Side-chain replacements in a nanobody against a LytR/AlgR family response regulator

The target is a LytR/AlgR family response regulator transcription factor from Alteromonadales.

Target sequence: MREVELKTITLKGDNKNDEINAAPHHILFIKSSDNYCEITIQEGASTSRKLLRVSLSGLLKQLPEKTIILRCHRSYAVNLQNIQHYSGNAGGLQLSLHTIDIKIPVSRSYVKVIKDALSLIPKSC

Starting nanobody, numbered sequentially along the chain: EVQLVESGGGLVQAGGSLRLSCVASGINYNFYPAAWYRQPPGNERDWVATIIRDKPNYADSVKGRFTVSRDNAKNTLYLQMNSLEPEDTATYYCWDIDGDIWGQGTLVTVSS

The two are predicted to dock like this:
Amino acid sequence: MREVELKTITLKGDNKNDEINAAPHHILFIKSSDNYCEITIQEGASTSRKLLRVSLSGLLKQLPEKTIILRCHRSYAVNLQNIQHYSGNAGGLQLSLHTIDIKIPVSRSYVKVIKDALSLIPKSC
Amino acid sequence: EVQLVESGGGLVQAGGSLRLSCVASGINYNFYPAAWYRQPPGNERDWVATIIRDKPNYADSVKGRFTVSRDNAKNTLYLQMNSLEPEDTATYYCWDIDGDIWGQGTLVTVSS
Repeated sequence: MREVELKTITLKGDNKNDEINAAPHHILFIKSSDNYCEITIQEGASTSRKLLRVSLSGLLKQLPEKTIILRCHRSYAVNLQNIQHYSGNAGGLQLSLHTIDIKIPVSRSYVKVIKDALSLIPKSC
Repeated sequence: EVQLVESGGGLVQAGGSLRLSCVASGINYNFYPAAWYRQPPGNERDWVATIIRDKPNYADSVKGRFTVSRDNAKNTLYLQMNSLEPEDTATYYCWDIDGDIWGQGTLVTVSS
């Protein structure tokens, strides 16, 4: 049975010709610093990381409306379906991912939003 | 440079209603996801409502009285507030979550 997969889209950076192609459902998380986003993408059994000169806000606004990628921190956004579990409290969370051994922080403002979003995601994987 | 502007606040008697609006500057703006928070005088900001992919969720204190909605064609997020109580007195802020942008706030005062 095949999973439903969104088409590859082109994500554009601030500079002319600065672009990457990605299927949004294969994006695991995005980390930003200064003027760059590092986009971690699942490619079969391995992952790749791609850099794009763009703000996190600017990148996220390019994603389709039905994308399950959500900002969780001023410097992070996460694919909700890749979250294995979380720990923490109302002051902040740490997210564990299914396919890569990294913790993604959720800052205080985003705690309630992330919890609400997770309750809306089907668990049929 | 996107800015969010809340409006619709004011003074209202207990039991009354207000409709808050949050308008984003710019073209082709979306509120996916978005939220309303409020800050009572002398207190921290409290969560009021979130809307994610057209699925709303509400704080227990406002369930059944408040309704969040949006009109992306107008770059606008709404909060309909019914059956207002003095405890609802606060500055109300909209938040575009993916943009990480907060509005300036609109004051709601509910008199008993």

All structures and effects on binding described here are computed predictions, not laboratory measurements.

1. Y29L + N30D + K55N + D98Q leaves the modelled interface essentially unchanged, so the starting design remains the current lead. In CDR3, Gln98 keeps aspartate's contacts with target Leu60 and Arg71 while also reaching Leu70 and the Ile69 backbone. Target Lys61, however, loses its contacts with binder residues 29, 30 and 96, and the new Asp30 lies near the like-charged target Glu65. Asn55 touches target Leu120 as lysine did. Gains and losses may cancel.

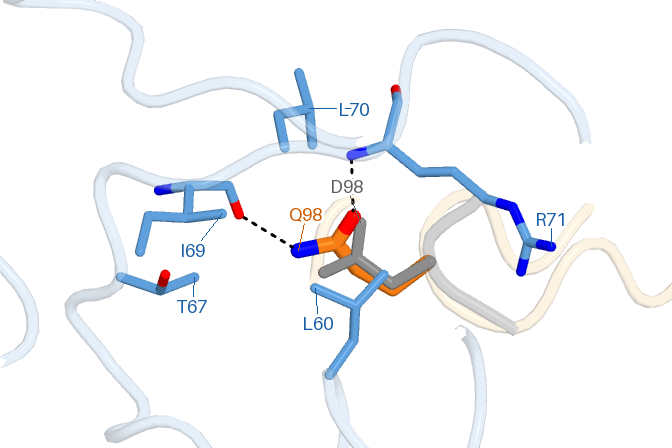
D98Q beside target Leu60, Ile69, Leu70 and Arg71, with the old side chain gray, the new one orange and target residues blue. Dashes in these pictures mark polar contacts in a single prediction; the discussion ignores those that don't recur across predictions.

2. With D98E + G99D, the modelled interface deteriorates. Glu98 loses a hydrogen bond to the target's Arg71 backbone. Asp99 trades glycine's backbone bond to target Ser57 for a salt bridge with Lys61, which loses binder Tyr29 and Asp96. The new ion pair apparently just displaces existing contacts.

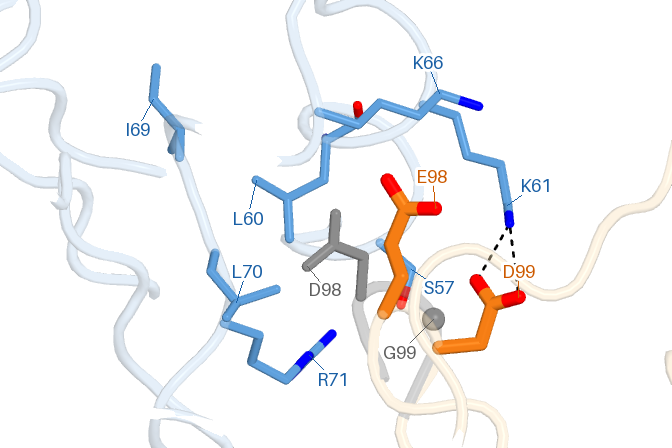
D98E + G99D near target Ser57, Leu60, Lys61 and Arg71.

3. D98Q + D100N improves the modelled interface and becomes the current lead. Gln98 again adds target Leu70 and the Ile69 backbone, while Asn100 preserves aspartate's contacts with target Arg71 and Tyr110. Glutamine is the likelier contributor: it is longer than aspartate, and its amide can donate hydrogen bonds to a strand's carbonyls.

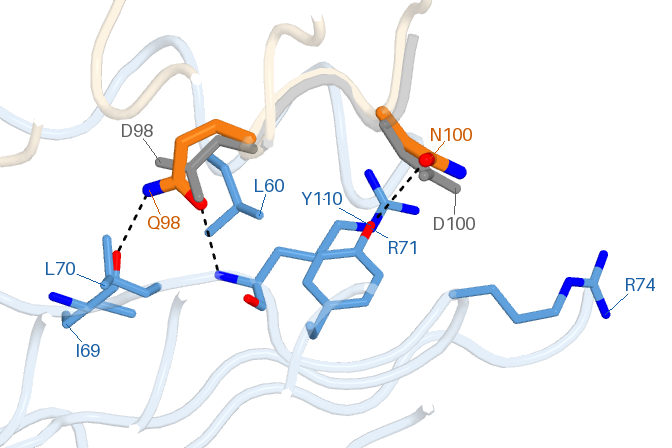
D98Q + D100N with target Leu60, Ile69, Leu70, Arg71 and Tyr110.

4. Under K55N + W95V, the modelled interface deteriorates sharply. Asn55 in CDR2 still meets target Leu120, but Val95 in CDR3 gives up tryptophan's contact with the target helix at Ser109 and Tyr110. Losing the broad indole ring is the probable cause.

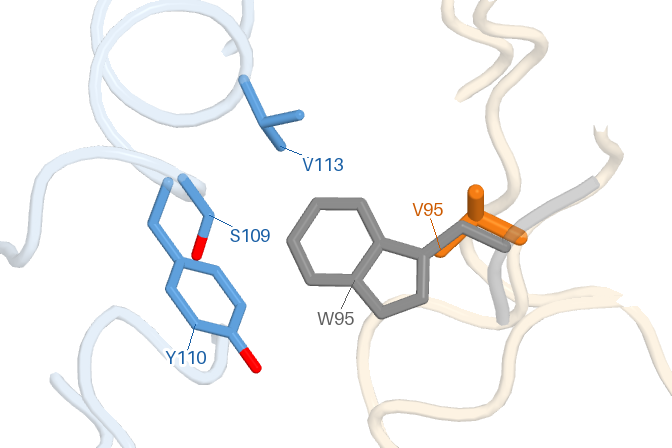
W95V opposite target Ser109, Tyr110 and Val113.

5. Y29L + N100T brings a large deterioration, and the model cannot place the nanobody reliably. Tyr29 had rested against target Lys61, and Asn100 had engaged target Arg71 and Tyr110. Leu29 appeared in round 1 without such a collapse, which casts some suspicion on the branched threonine.

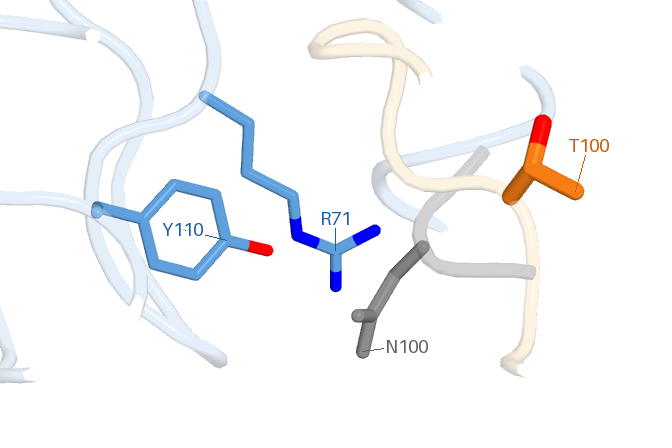
N100T near target Arg71 and Tyr110.

6. N30D + T50S + I52N + I97L also makes the modelled interface much worse, leaving its geometry uncertain. In the lead, Asn30 bonds to target Lys61, Thr50 grazes Val113 and Asp116, Ile52 lies against Asp116, Ala117 and Leu120, and Ile97 covers Tyr110 and Val113. Polar asparagine may suit the largely nonpolar site at 52 poorly, but no replacement is isolated.

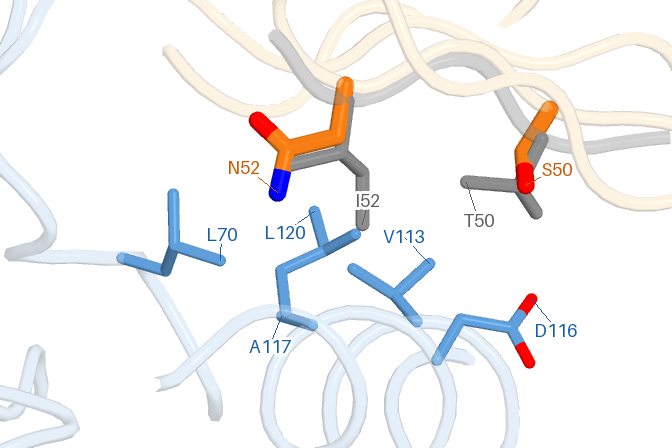
I52N + T50S, laid onto the earlier design's pose, near target Val113, Asp116, Ala117 and Leu120.

7. The modelled interface deteriorates with Y32F + T50I + D96A + G99S. Lacking a hydroxyl, Phe32 in CDR1 loses tyrosine's hydrogen bonds to the target backbone at Glu65 and Thr67. Ala96 cannot pair with target Lys61, which also releases binder Asn30. Ser99 keeps the bond to target Ser57 and Ile50 gains Lys112 and Val113, seemingly too little compensation.

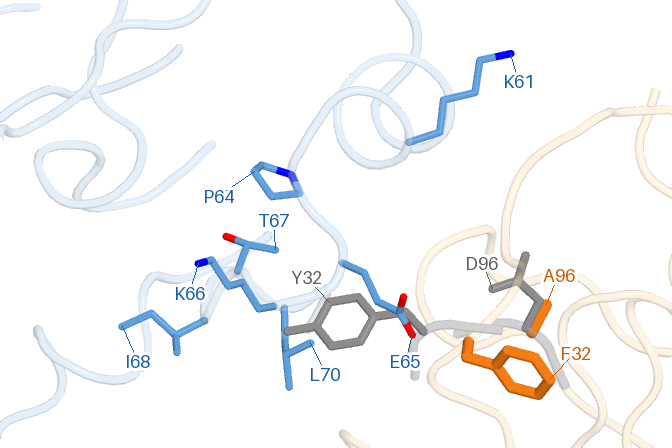
Y32F + D96A with target Lys61, Glu65 and Thr67.

8. T50V + G99N causes a steep deterioration. Val50 has no stable target contact, and Asn99 only brushes target Ser57 and Arg71, without glycine's hydrogen bond. Target Lys61 loses binder Tyr29, Asn30 and Asp96. As in round 2, a larger residue at 99 may disturb the neighbouring contacts.

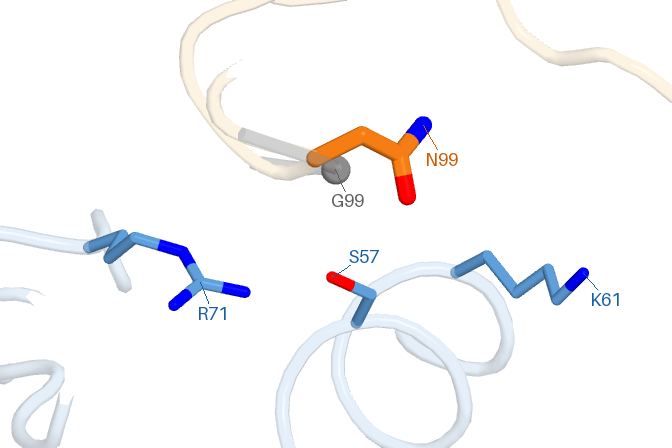
G99N near target Ser57, Lys61 and Arg71.

9. After T50I + N57D, the modelled interface holds level, and the round 3 design stays the current lead. In CDR2, Ile50 reaches target Lys112, and Asp57 forms a salt bridge with it. Asp57 also sits against the acidic target Asp116, so repulsion plausibly offsets attraction. Binder Tyr32 loses its bond to target Glu65.

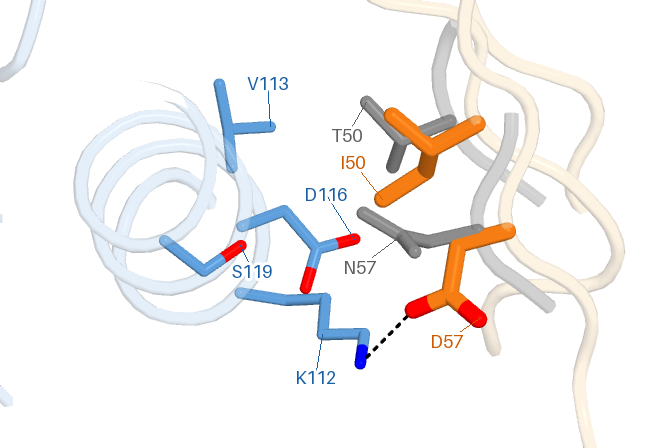
N57D + T50I beside target Lys112, Val113 and Asp116.

10. I52H + I97R produces a severe deterioration, with no dependable binding arrangement. Both isoleucines had covered the target's helical surface, one at Asp116, Ala117 and Leu120, the other at Tyr110 and Val113. Bulkier, more polar side chains probably fit this surface badly.

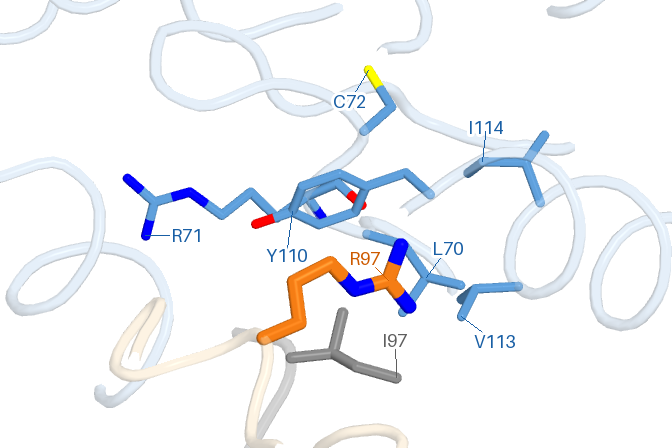
I97R, laid onto the earlier design's pose, near target Leu70, Arg71, Tyr110 and Val113.

11. With Y32H + N100D, the modelled interface improves, and both replacements are carried forward. His32 keeps the backbone bond to target Glu65 and exchanges the Thr67 bond for contact with Lys66. Binder Asp54 gains a salt bridge to Lys66, although binder Arg53 leaves target Ile68. Asp100 makes the same contacts as asparagine, so the gain may come from a better fit around the Lys66 loop.

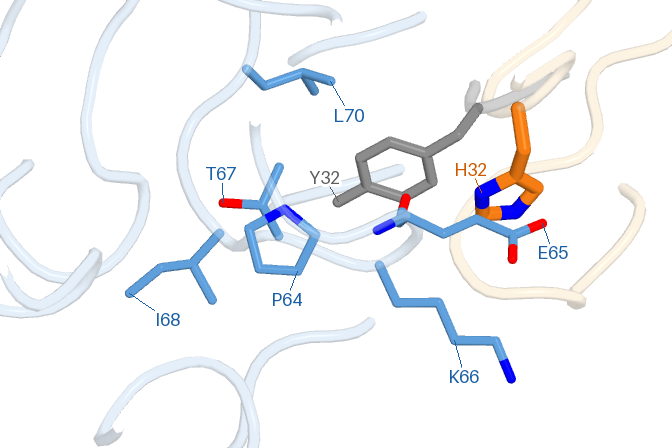
Y32H against target Glu65, Lys66 and Thr67.

12. Y29M + H32R + R53K + I97H makes the modelled interface deteriorate greatly. Met29 and Arg32 lose their hold on target Lys61, Glu65 and Lys66. Lys53 gives up arginine's contacts with target Lys66 and Ile121, and the Asp54 salt bridge disappears. His97 adds target Leu70 and Arg71, which apparently cannot make up for the loosened CDR1 and CDR2.

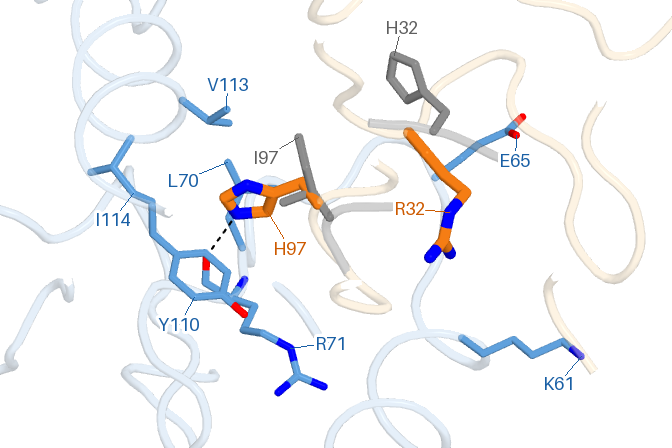
I97H + H32R with target Glu65, Leu70, Arg71, Tyr110 and Val113.

13. P33V + N57S yields a poorer modelled interface, although Val33 still touches target Leu70 and binder Ser57 still bonds to target Asp116. The losses lie elsewhere in CDR1: Tyr29 and Asn30 leave target Lys61, and His32 loses its bond to Glu65. Proline's rigid ring may have held this loop in shape.

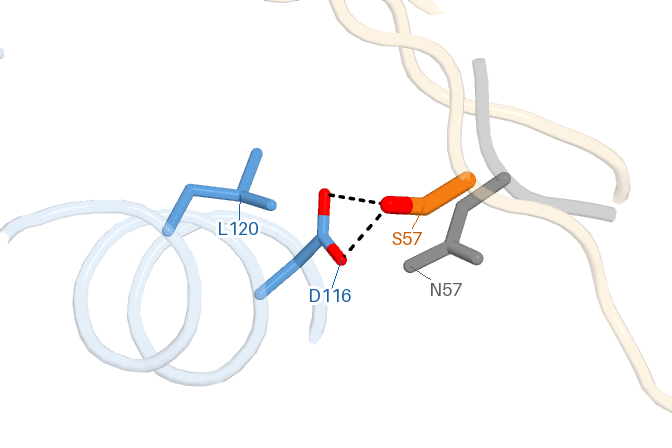
N57S beside target Asp116 and Leu120.

14. R53Y + K55S + N57H + I97V improves the modelled interface and takes over as the current lead. Tyr53 spreads its ring across target Lys66, Leu80, Leu120 and Ile121, and bonds to the Thr67 backbone instead of that of Lys66. His57 trades a hydrogen bond to target Asp116 for contact with Leu120. Ser55 retains target Leu120, and Val97 retains Tyr110 and Val113, though without the backbone bond. Wider coverage of the hydrophobic patch probably outweighs the contacts that binder Ile52 and Trp95 shed.

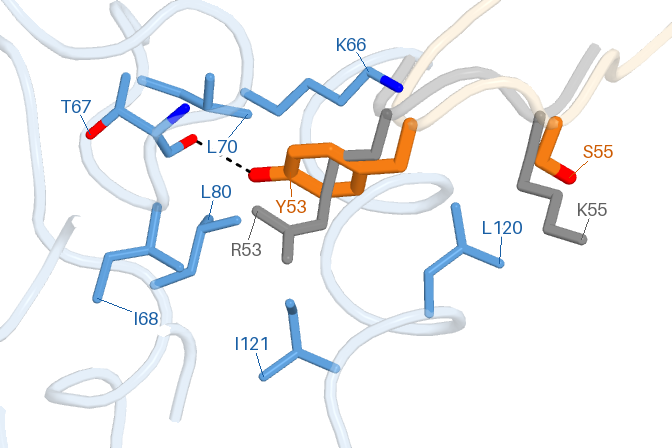
R53Y + K55S with target Lys66, Thr67, Leu80, Leu120 and Ile121.

15. The modelled interface deteriorates drastically with D96N + V97Y, and the nanobody's placement becomes uncertain. Asn96 lacks the charge that paired with target Lys61, and tyrosine may crowd the site that valine occupied against target Tyr110 and Val113. Either could be responsible.

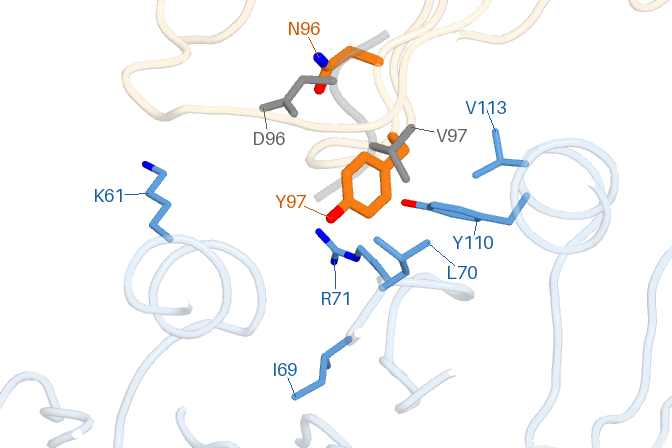
D96N + V97Y near target Lys61, Tyr110 and Val113.

16. T50I + Y53L leads to a deterioration. Ile50 gains firmer contact with target Val113, but Leu53 keeps only Lys66 and Leu120, losing Leu80, Ile121 and the Thr67 bond. Since Ile50 was tolerated in round 9, leucine's shorter reach and missing hydroxyl are the likelier explanation.

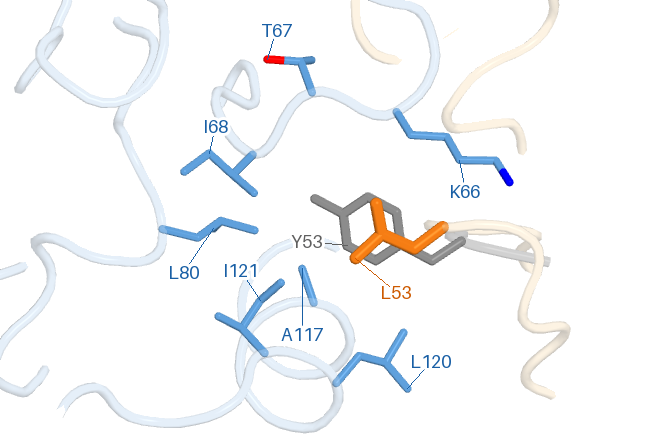
Y53L among target Lys66, Thr67, Leu80, Leu120 and Ile121.

17. With Y29H + Y53Q + D96E + D100S, the modelled interface again deteriorates. Gln53 leaves the hydrophobic patch for a bond to the target's Glu65 backbone, and target Lys66 loses binder His32 and Asp54. His29 scarcely reaches target Lys61, and Glu96 loses that salt bridge despite keeping the charge, suggesting that length matters too. Ser100 preserves aspartate's contacts.

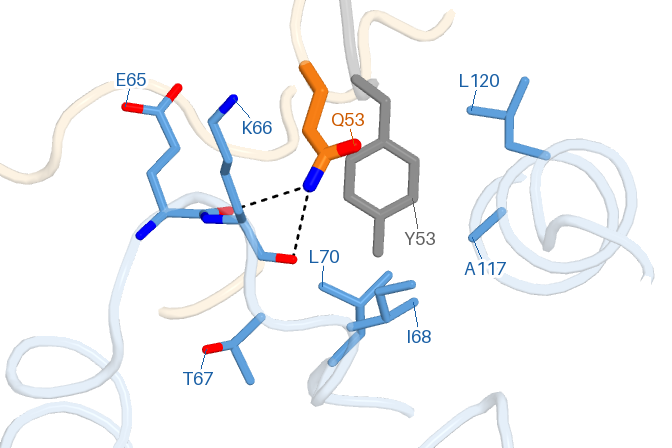
Y53Q near target Glu65, Lys66, Thr67 and Leu120.

18. V97I + Q98D restores the starting residues at both positions, and the modelled interface deteriorates sharply. Ile97 touches the same target residues as valine, whereas Asp98 loses Leu70 and the Ile69 backbone. Farther away, binder Tyr53 slips off target Leu80 and Leu120. Together with round 3, this points to glutamine's importance, although the isoleucine may contribute.

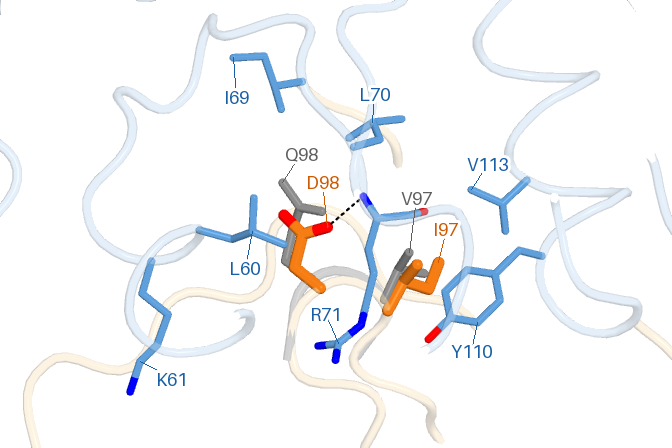
V97I + Q98D with target Leu60, Ile69, Leu70, Arg71, Tyr110 and Val113.

The best design is that of round 14, carrying Y32H + R53Y + K55S + N57H + I97V + D98Q. Its modelled interface is confidently predicted and greatly improved over the start.

Final nanobody: EVQLVESGGGLVQAGGSLRLSCVASGINYNFHPAAWYRQPPGNERDWVATIIYDSPHYADSVKGRFTVSRDNAKNTLYLQMNSLEPEDTATYYCWDVQGDIWGQGTLVTVSS

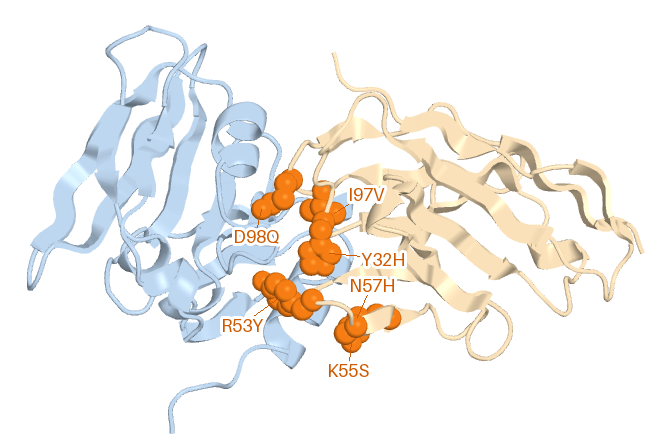
The final complex, with the target pale blue, the binder pale orange and side chains that differ from the start as orange spheres.

The predictions favor a binder that combines nonpolar coverage of the target's helices with hydrogen bonds to its exposed backbone. In CDR3, that means tryptophan at 95 against target Ser109 and Tyr110, a compact branched residue at 97 against Tyr110 and Val113, and glutamine at 98 along the Ile69 to Arg71 strand. Glycine is preferred at 99, while aspartate and asparagine both serve at 100. In CDR2, the favored residues are isoleucine at 52 and tyrosine at 53, the latter spanning target Leu80, Leu120 and Ile121. Positions 55 and 57 appear more tolerant.

The target's lysines call for well-placed partners: binder Tyr29, Asn30 and Asp96 for Lys61, and His32 and Asp54 for Lys66, with Pro33 probably steadying CDR1. Although the replacements were tried only in combination, the predictions argue against shrinking 95, enlarging 99, placing bulky polar groups at 52 or 97, and adding acids beside target Glu65 or Asp116. Above all, they disfavor new contacts that come at the cost of those around Lys61.